# Editing a nanobody against a HicB family protein

The nanobody covered a surface of the HicB family protein from *Peribacillus deserti* made of strands, a neighboring helix and nearby loops, where aromatic side chains lay among charged ones.

Target sequence: MGGEQMPFYQFYALVEPREDAFFVKFPDIKSCFAEGKTRTEAVTLAEDTLGAYLSFCEDERTEIPEPSSESDIEVIQGTSLVQVQVNTDQYKGRTP

Starting nanobody: QVQLQESGGGLVQPGGSLRLSCAASGSTISNYQMGWYRQDPGKGRELVALINPFYVIPYAGSVKGRFTISRDNAKNTVYLEMSSLKPEDTAVYYCNAQRLDDDGELLDFWGQGTQVTVSS

Of the binder's three variable loops, CDR2 met the helix, with F54 and Y55 lying against it. CDR3 covered the strands, placing L100 against target F23 and F33, and Q33 of CDR1 also touched target F33. However plausible they seem, the structures and binding effects described here were all computed, and none was measured.

## 1. P58R

P58, in the binder's CDR2, had no consistent contact with the target. Arginine came out ahead of the starting design in the prediction, and this variant became the running best. R58 formed a salt bridge with target E41, hydrogen-bonded to the backbone of target E35 and lay against target L45. Its long, positively charged side chain probably reached partners that proline could not.

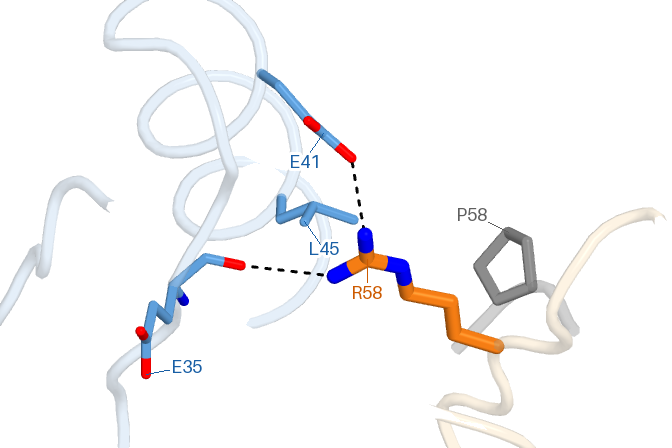
P58R near target E35, E41 and L45 (blue), with the old side chain gray, the new one orange and the old binder overlaid on the new pose. Each close-up shows one of several predicted models, with close polar atoms joined by dashes; a bond that most other predictions lack is treated as absent in the text.

## 2. R58I

Isoleucine replaced the arginine that touched target E35, E41 and L45. The variant was inferior by the score, so R58 stayed. I58 kept the L45 contact but lost both polar interactions. That loss apparently outweighed a new hydrogen bond from binder N52 to target T49, suggesting that nonpolar contact supplied only part of arginine's value.

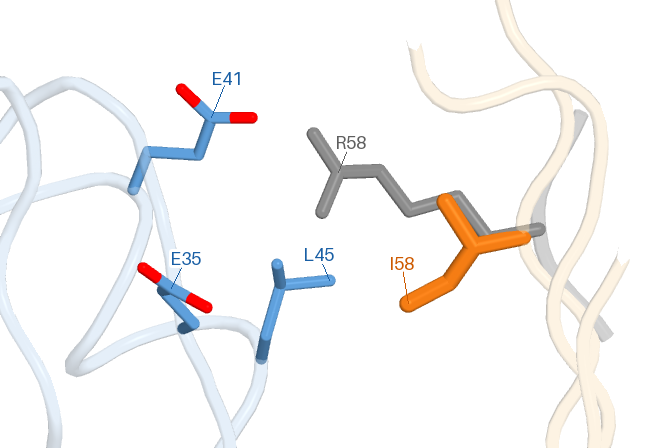
R58I beside target E35, E41 and L45.

## 3. D101S

In CDR3, D101 made a backbone hydrogen bond to target K30. Serine was predicted to be neutral and was not carried forward. S101 only grazed K30, while binder N52 gained a hydrogen bond to target T49. The negative charge at this position therefore seemed dispensable.

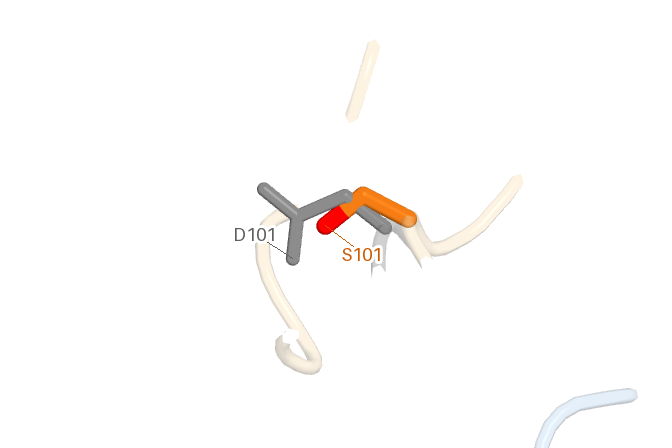
D101S, with no target residue near enough to draw.

## 4. L100F

Binder L100 rested against target F23, K25 and F33. Phenylalanine here was predicted to be strongly deleterious, and leucine was retained. F100 still touched K25 and F33 but no longer F23. The backbone hydrogen bond from binder D102 to target K30 also disappeared, as did the contact of binder L106 with target F33. The larger, flatter ring probably fitted poorly and displaced its CDR3 neighbors.

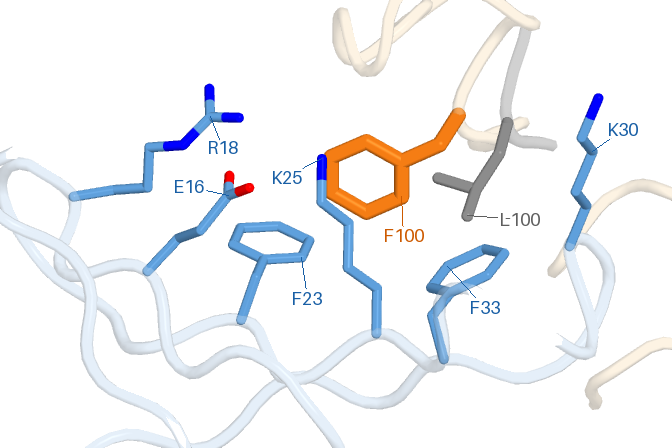
L100F among target E16, R18, F23, K25, K30 and F33.

## 5. G104F

G104 in CDR3 contributed a backbone hydrogen bond to target K25. Phenylalanine was predicted to strengthen binding and joined R58 in the running best. F104 kept that bond and laid its ring against target K25, P27 and K30. Proline and the hydrocarbon stems of lysines offer nonpolar surface, and covering it probably helped. Elsewhere, binder N52 gained its bond to target T49, while binder L100 lost contact with target K25 and binder D102 lost its backbone bond to target K30.

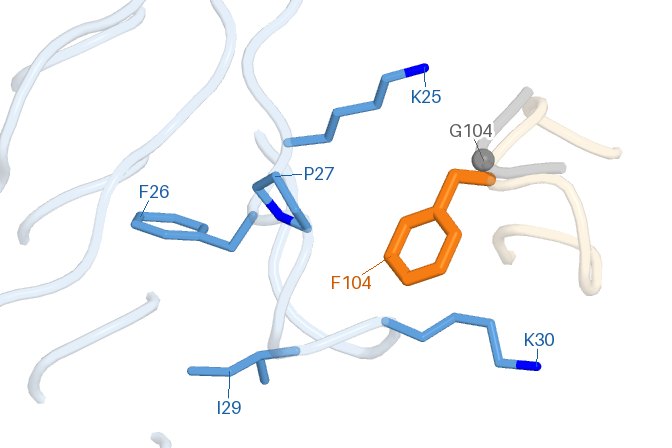
G104F with target K25, F26, P27, I29 and K30.

## 6. V56R

Binder V56 sat against D48 on the target helix. Arginine was level with valine by the score, leaving the running best unchanged. R56 formed a salt bridge with D48 and touched target A52, but it also approached the positively charged target R94. Attraction and repulsion may have cancelled.

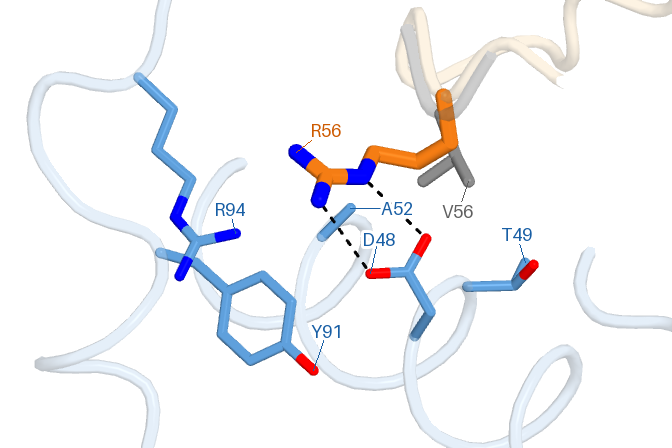
V56R near target D48, T49, A52, Y91 and R94.

## 7. S30K

S30, in the binder's CDR1, made no lasting contact with the target. Lysine was predicted to be tolerated without benefit, and serine stayed. The longer side chain found no stable partner either, which likely explains the indifference.

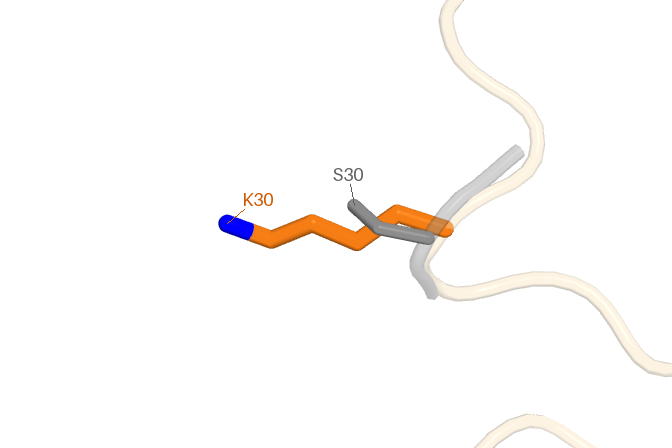
Binder edit S30K, with no target residue within drawing range.

## 8. F104L

Binder F104 covered target K25, P27 and K30 and bonded to K25 through its backbone. Leucine came out about even in the prediction, so phenylalanine remained. L104 reproduced all of these contacts, suggesting that the patch rewarded hydrophobic bulk without requiring an aromatic ring.

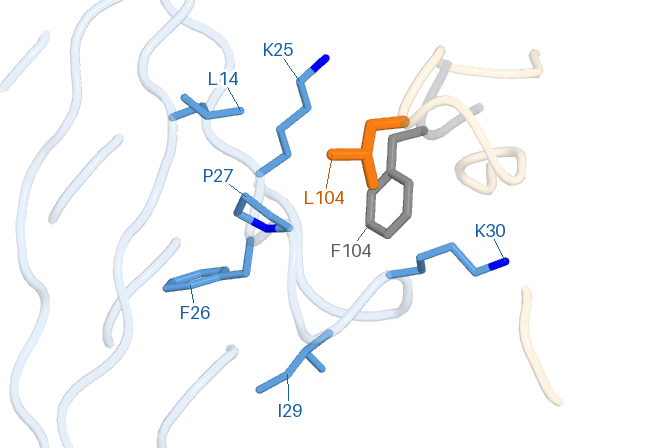
F104L alongside target L14, K25, F26, P27, I29 and K30.

## 9. D101L

In the running best, binder D101 now only brushed target K30. Leucine was predicted to be severely damaging and was discarded. L101 hardly reached target K25, and its neighbors lost several interactions: L100 with target K30, L106 with target F33, and the F104 backbone bond to target K25. Since serine had been tolerated, a small polar residue here may have supported the shape of CDR3 in a way leucine could not.

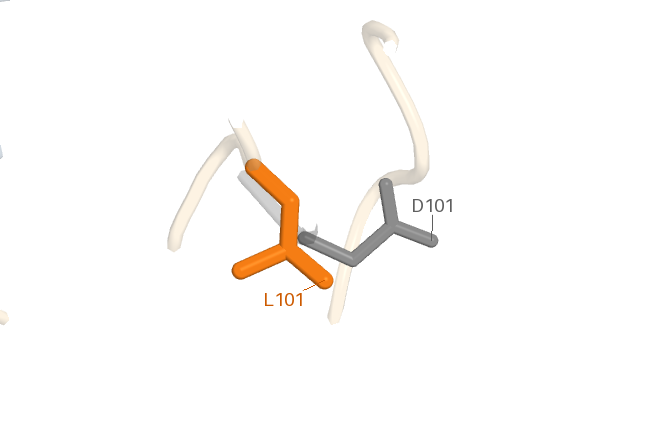
D101L, with the old binder overlaid on the new pose and no target residue close enough to show.

## 10. R99I

Binder R99 made only glancing contact with target F33. The prediction for isoleucine was neutral, and the edit was left behind. I99 was similarly peripheral, so neither side chain appeared to contribute much to the interface.

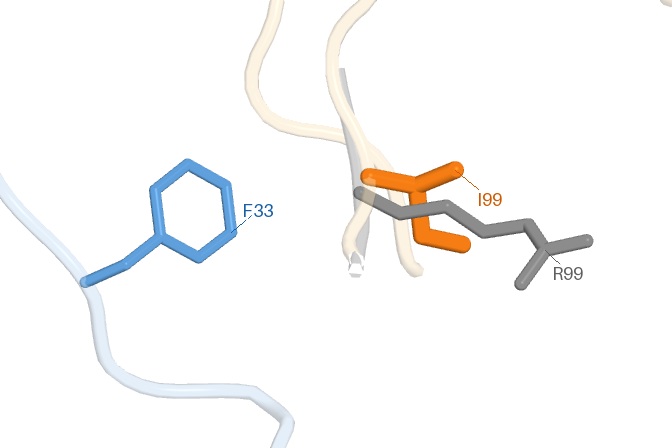
R99I with target F33.

## 11. Q98K

Q98 in CDR3 lay against target F33. The lysine variant was superior by the score and became the running best. K98 touched the same ring, so its own contacts did not explain the gain. Elsewhere, binder R58 exchanged its bonds to target E35 and E41 for a salt bridge with target D48. Binder L50 met target L45, and binder L106 left target F33. A shift in how the nanobody sat may have been responsible.

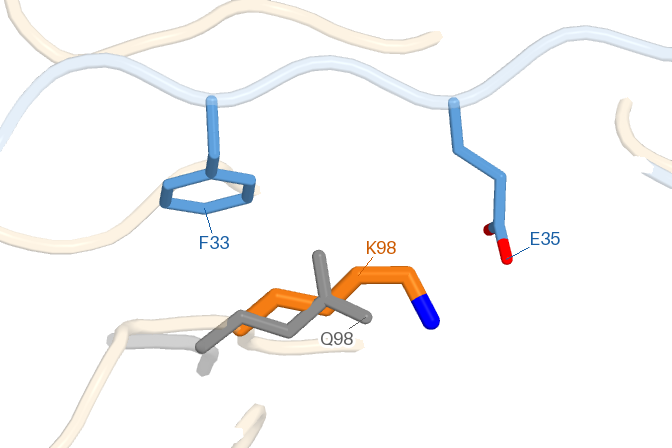
Q98K beside target F33 and E35.

## 12. V56M

Methionine replaced binder V56, which still rested on target D48. This variant came out behind in the prediction and was dropped. M56 touched more of the target helix, at D48, T49 and A52, but binder L50, N52 and R58 lost their respective links to target L45, T49 and D48. Those losses plausibly outweighed the additions, which included binder F54 meeting target F56. Length alone was an unlikely cause, since arginine had been tolerated earlier.

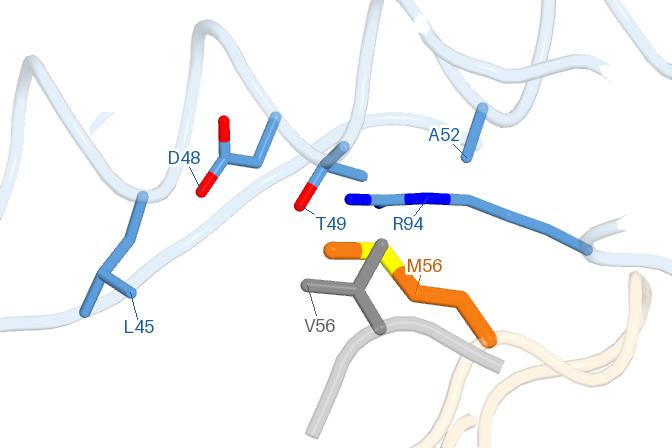
V56M among target L45, D48, T49, A52 and R94.

## 13. F104W

At this stage, binder F104 touched target P27 and K30 and retained its backbone bond to target K25. Tryptophan was predicted to leave binding about the same and was not adopted. W104 preserved those interactions, leaned on K25 and hydrogen-bonded to the backbone of target F26, while binder K98 gained a salt bridge with target E35. The contacts did not explain why these additions brought no advantage.

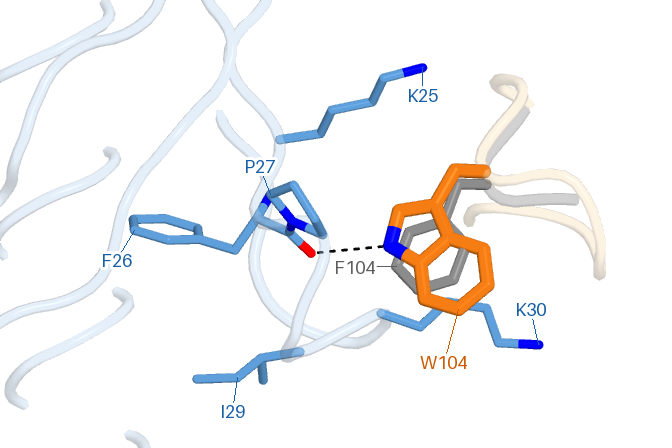
F104W near target K25, F26, P27, I29 and K30.

## 14. Q33N

The binder's Q33 lay against the target's F33. Shortening it to asparagine was predicted to be neutral, so glutamine stayed. N33 kept the contact and added a hydrogen bond to the F33 backbone. Such a bond may yield little when it merely replaces bonds to water.

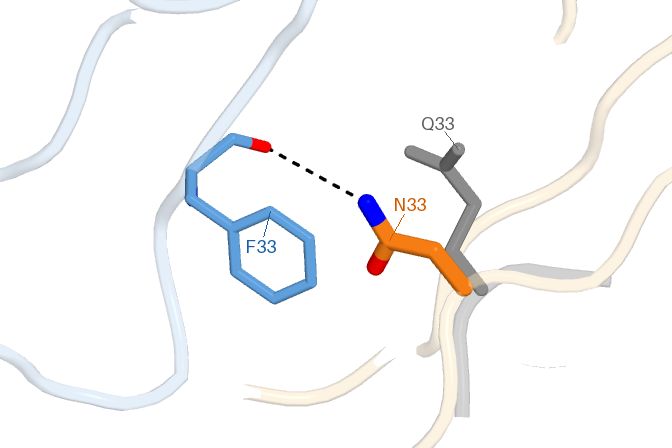
Binder edit Q33N beside target F33.

## 15. K98Y

Tyrosine took the place of binder K98, which touched target F33. The variant fell far behind in the prediction, and lysine was kept. Y98 still met F33, but binder L50 lost target L45, and binder R58 switched from target D48 back to E41. Similar contacts had accompanied Q98, so this reversal hardly accounted for so large a penalty. The bulky ring may have fitted worse than a slender, flexible side chain.

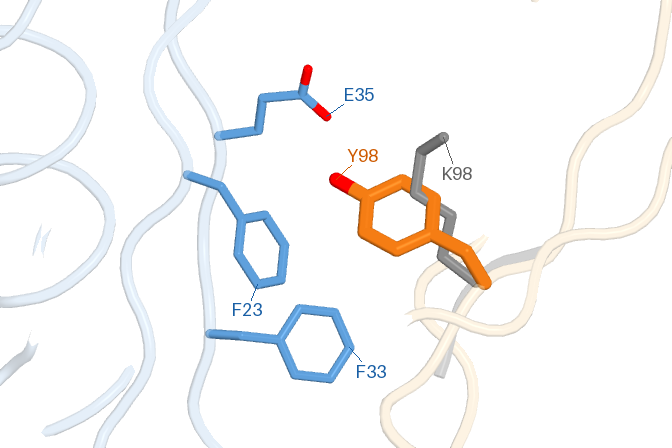
K98Y with target F23, F33 and E35.

## 16. Q33V

Binder Q33, still against target F33, was changed to valine. The score was essentially unmoved, and the running best stood. V33 maintained the contact, and binder L106 regained its own with the same ring. Together with the asparagine result, this suggested that modest contact sufficed here, whether the side chain was polar or not.

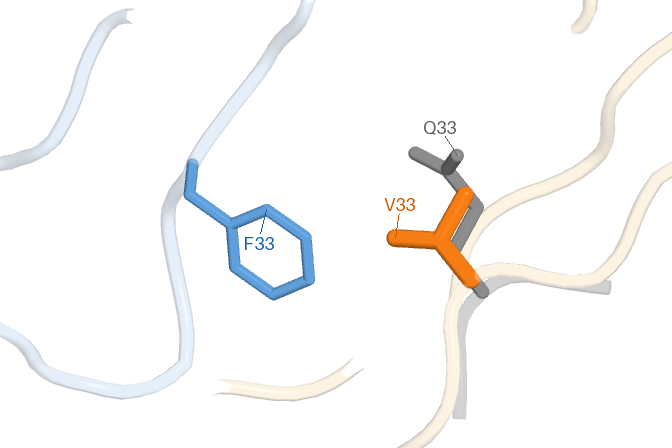
Binder edit Q33V next to target F33.

## 17. F54L

F54 in CDR2 spanned target S31, T49, A52 and Y53. Leucine was predicted to weaken binding greatly and was rejected. L54 touched only target Y53 and F56. Although binder V56 picked up target A52, binder L50, N52 and Y55 lost their respective interactions with target L45, T49 and P96. The broad phenylalanine ring probably helped to seat all of CDR2 along the helix.

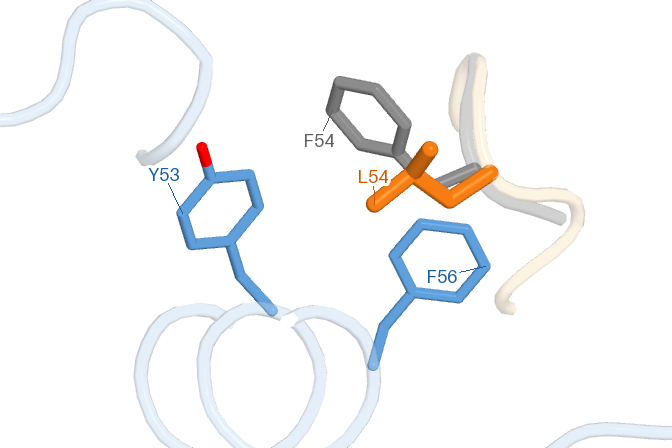
F54L near target Y53 and F56, with the old binder overlaid on the new pose.

## The final design and what the target favors

The best design overall was P58R/Q98K/G104F. It was far superior to the start by the score, and its interface was predicted with confidence.

Final nanobody: QVQLQESGGGLVQPGGSLRLSCAASGSTISNYQMGWYRQDPGKGRELVALINPFYVIRYAGSVKGRFTISRDNAKNTVYLEMSSLKPEDTAVYYCNAKRLDDDFELLDFWGQGTQVTVSS

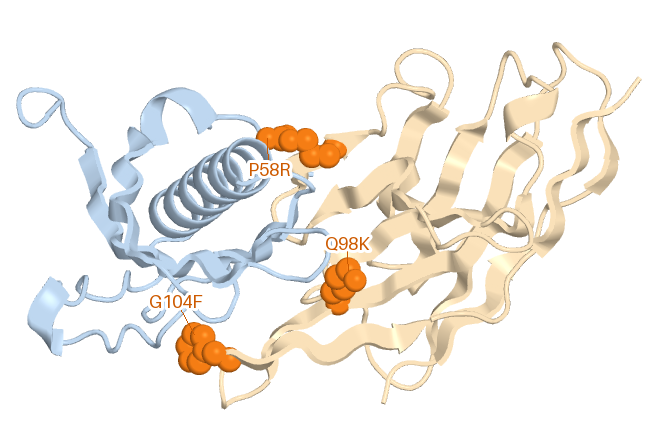
The final complex, with the target pale blue, the binder pale orange and the side chains of P58R/Q98K/G104F as orange spheres.

Along the target helix, the predictions favored phenylalanine at binder position 54 and arginine at 58, where it could combine contact with target L45 and a salt bridge to a nearby acid. Binder L50, N52 and V56 completed this side of the interface.

Over the strands, they favored leucine at binder position 100, against target F23 and F33, and lysine at 98. Binder position 104 benefited from a sizeable hydrophobic side chain covering target P27 and K30, with phenylalanine, leucine and tryptophan performing similarly. Binder positions 30, 33 and 99 were indifferent to the replacements tried.

The predictions argued most strongly against the aromatic replacements tried at binder positions 98 and 100, and against leucine at 54 or in place of a small polar residue at 101. Methionine at 56 and isoleucine at 58 carried smaller penalties. Most of these edits also cost other binder residues their contacts, so the favored side chains were those that suited their own patch while leaving the surrounding loops well seated.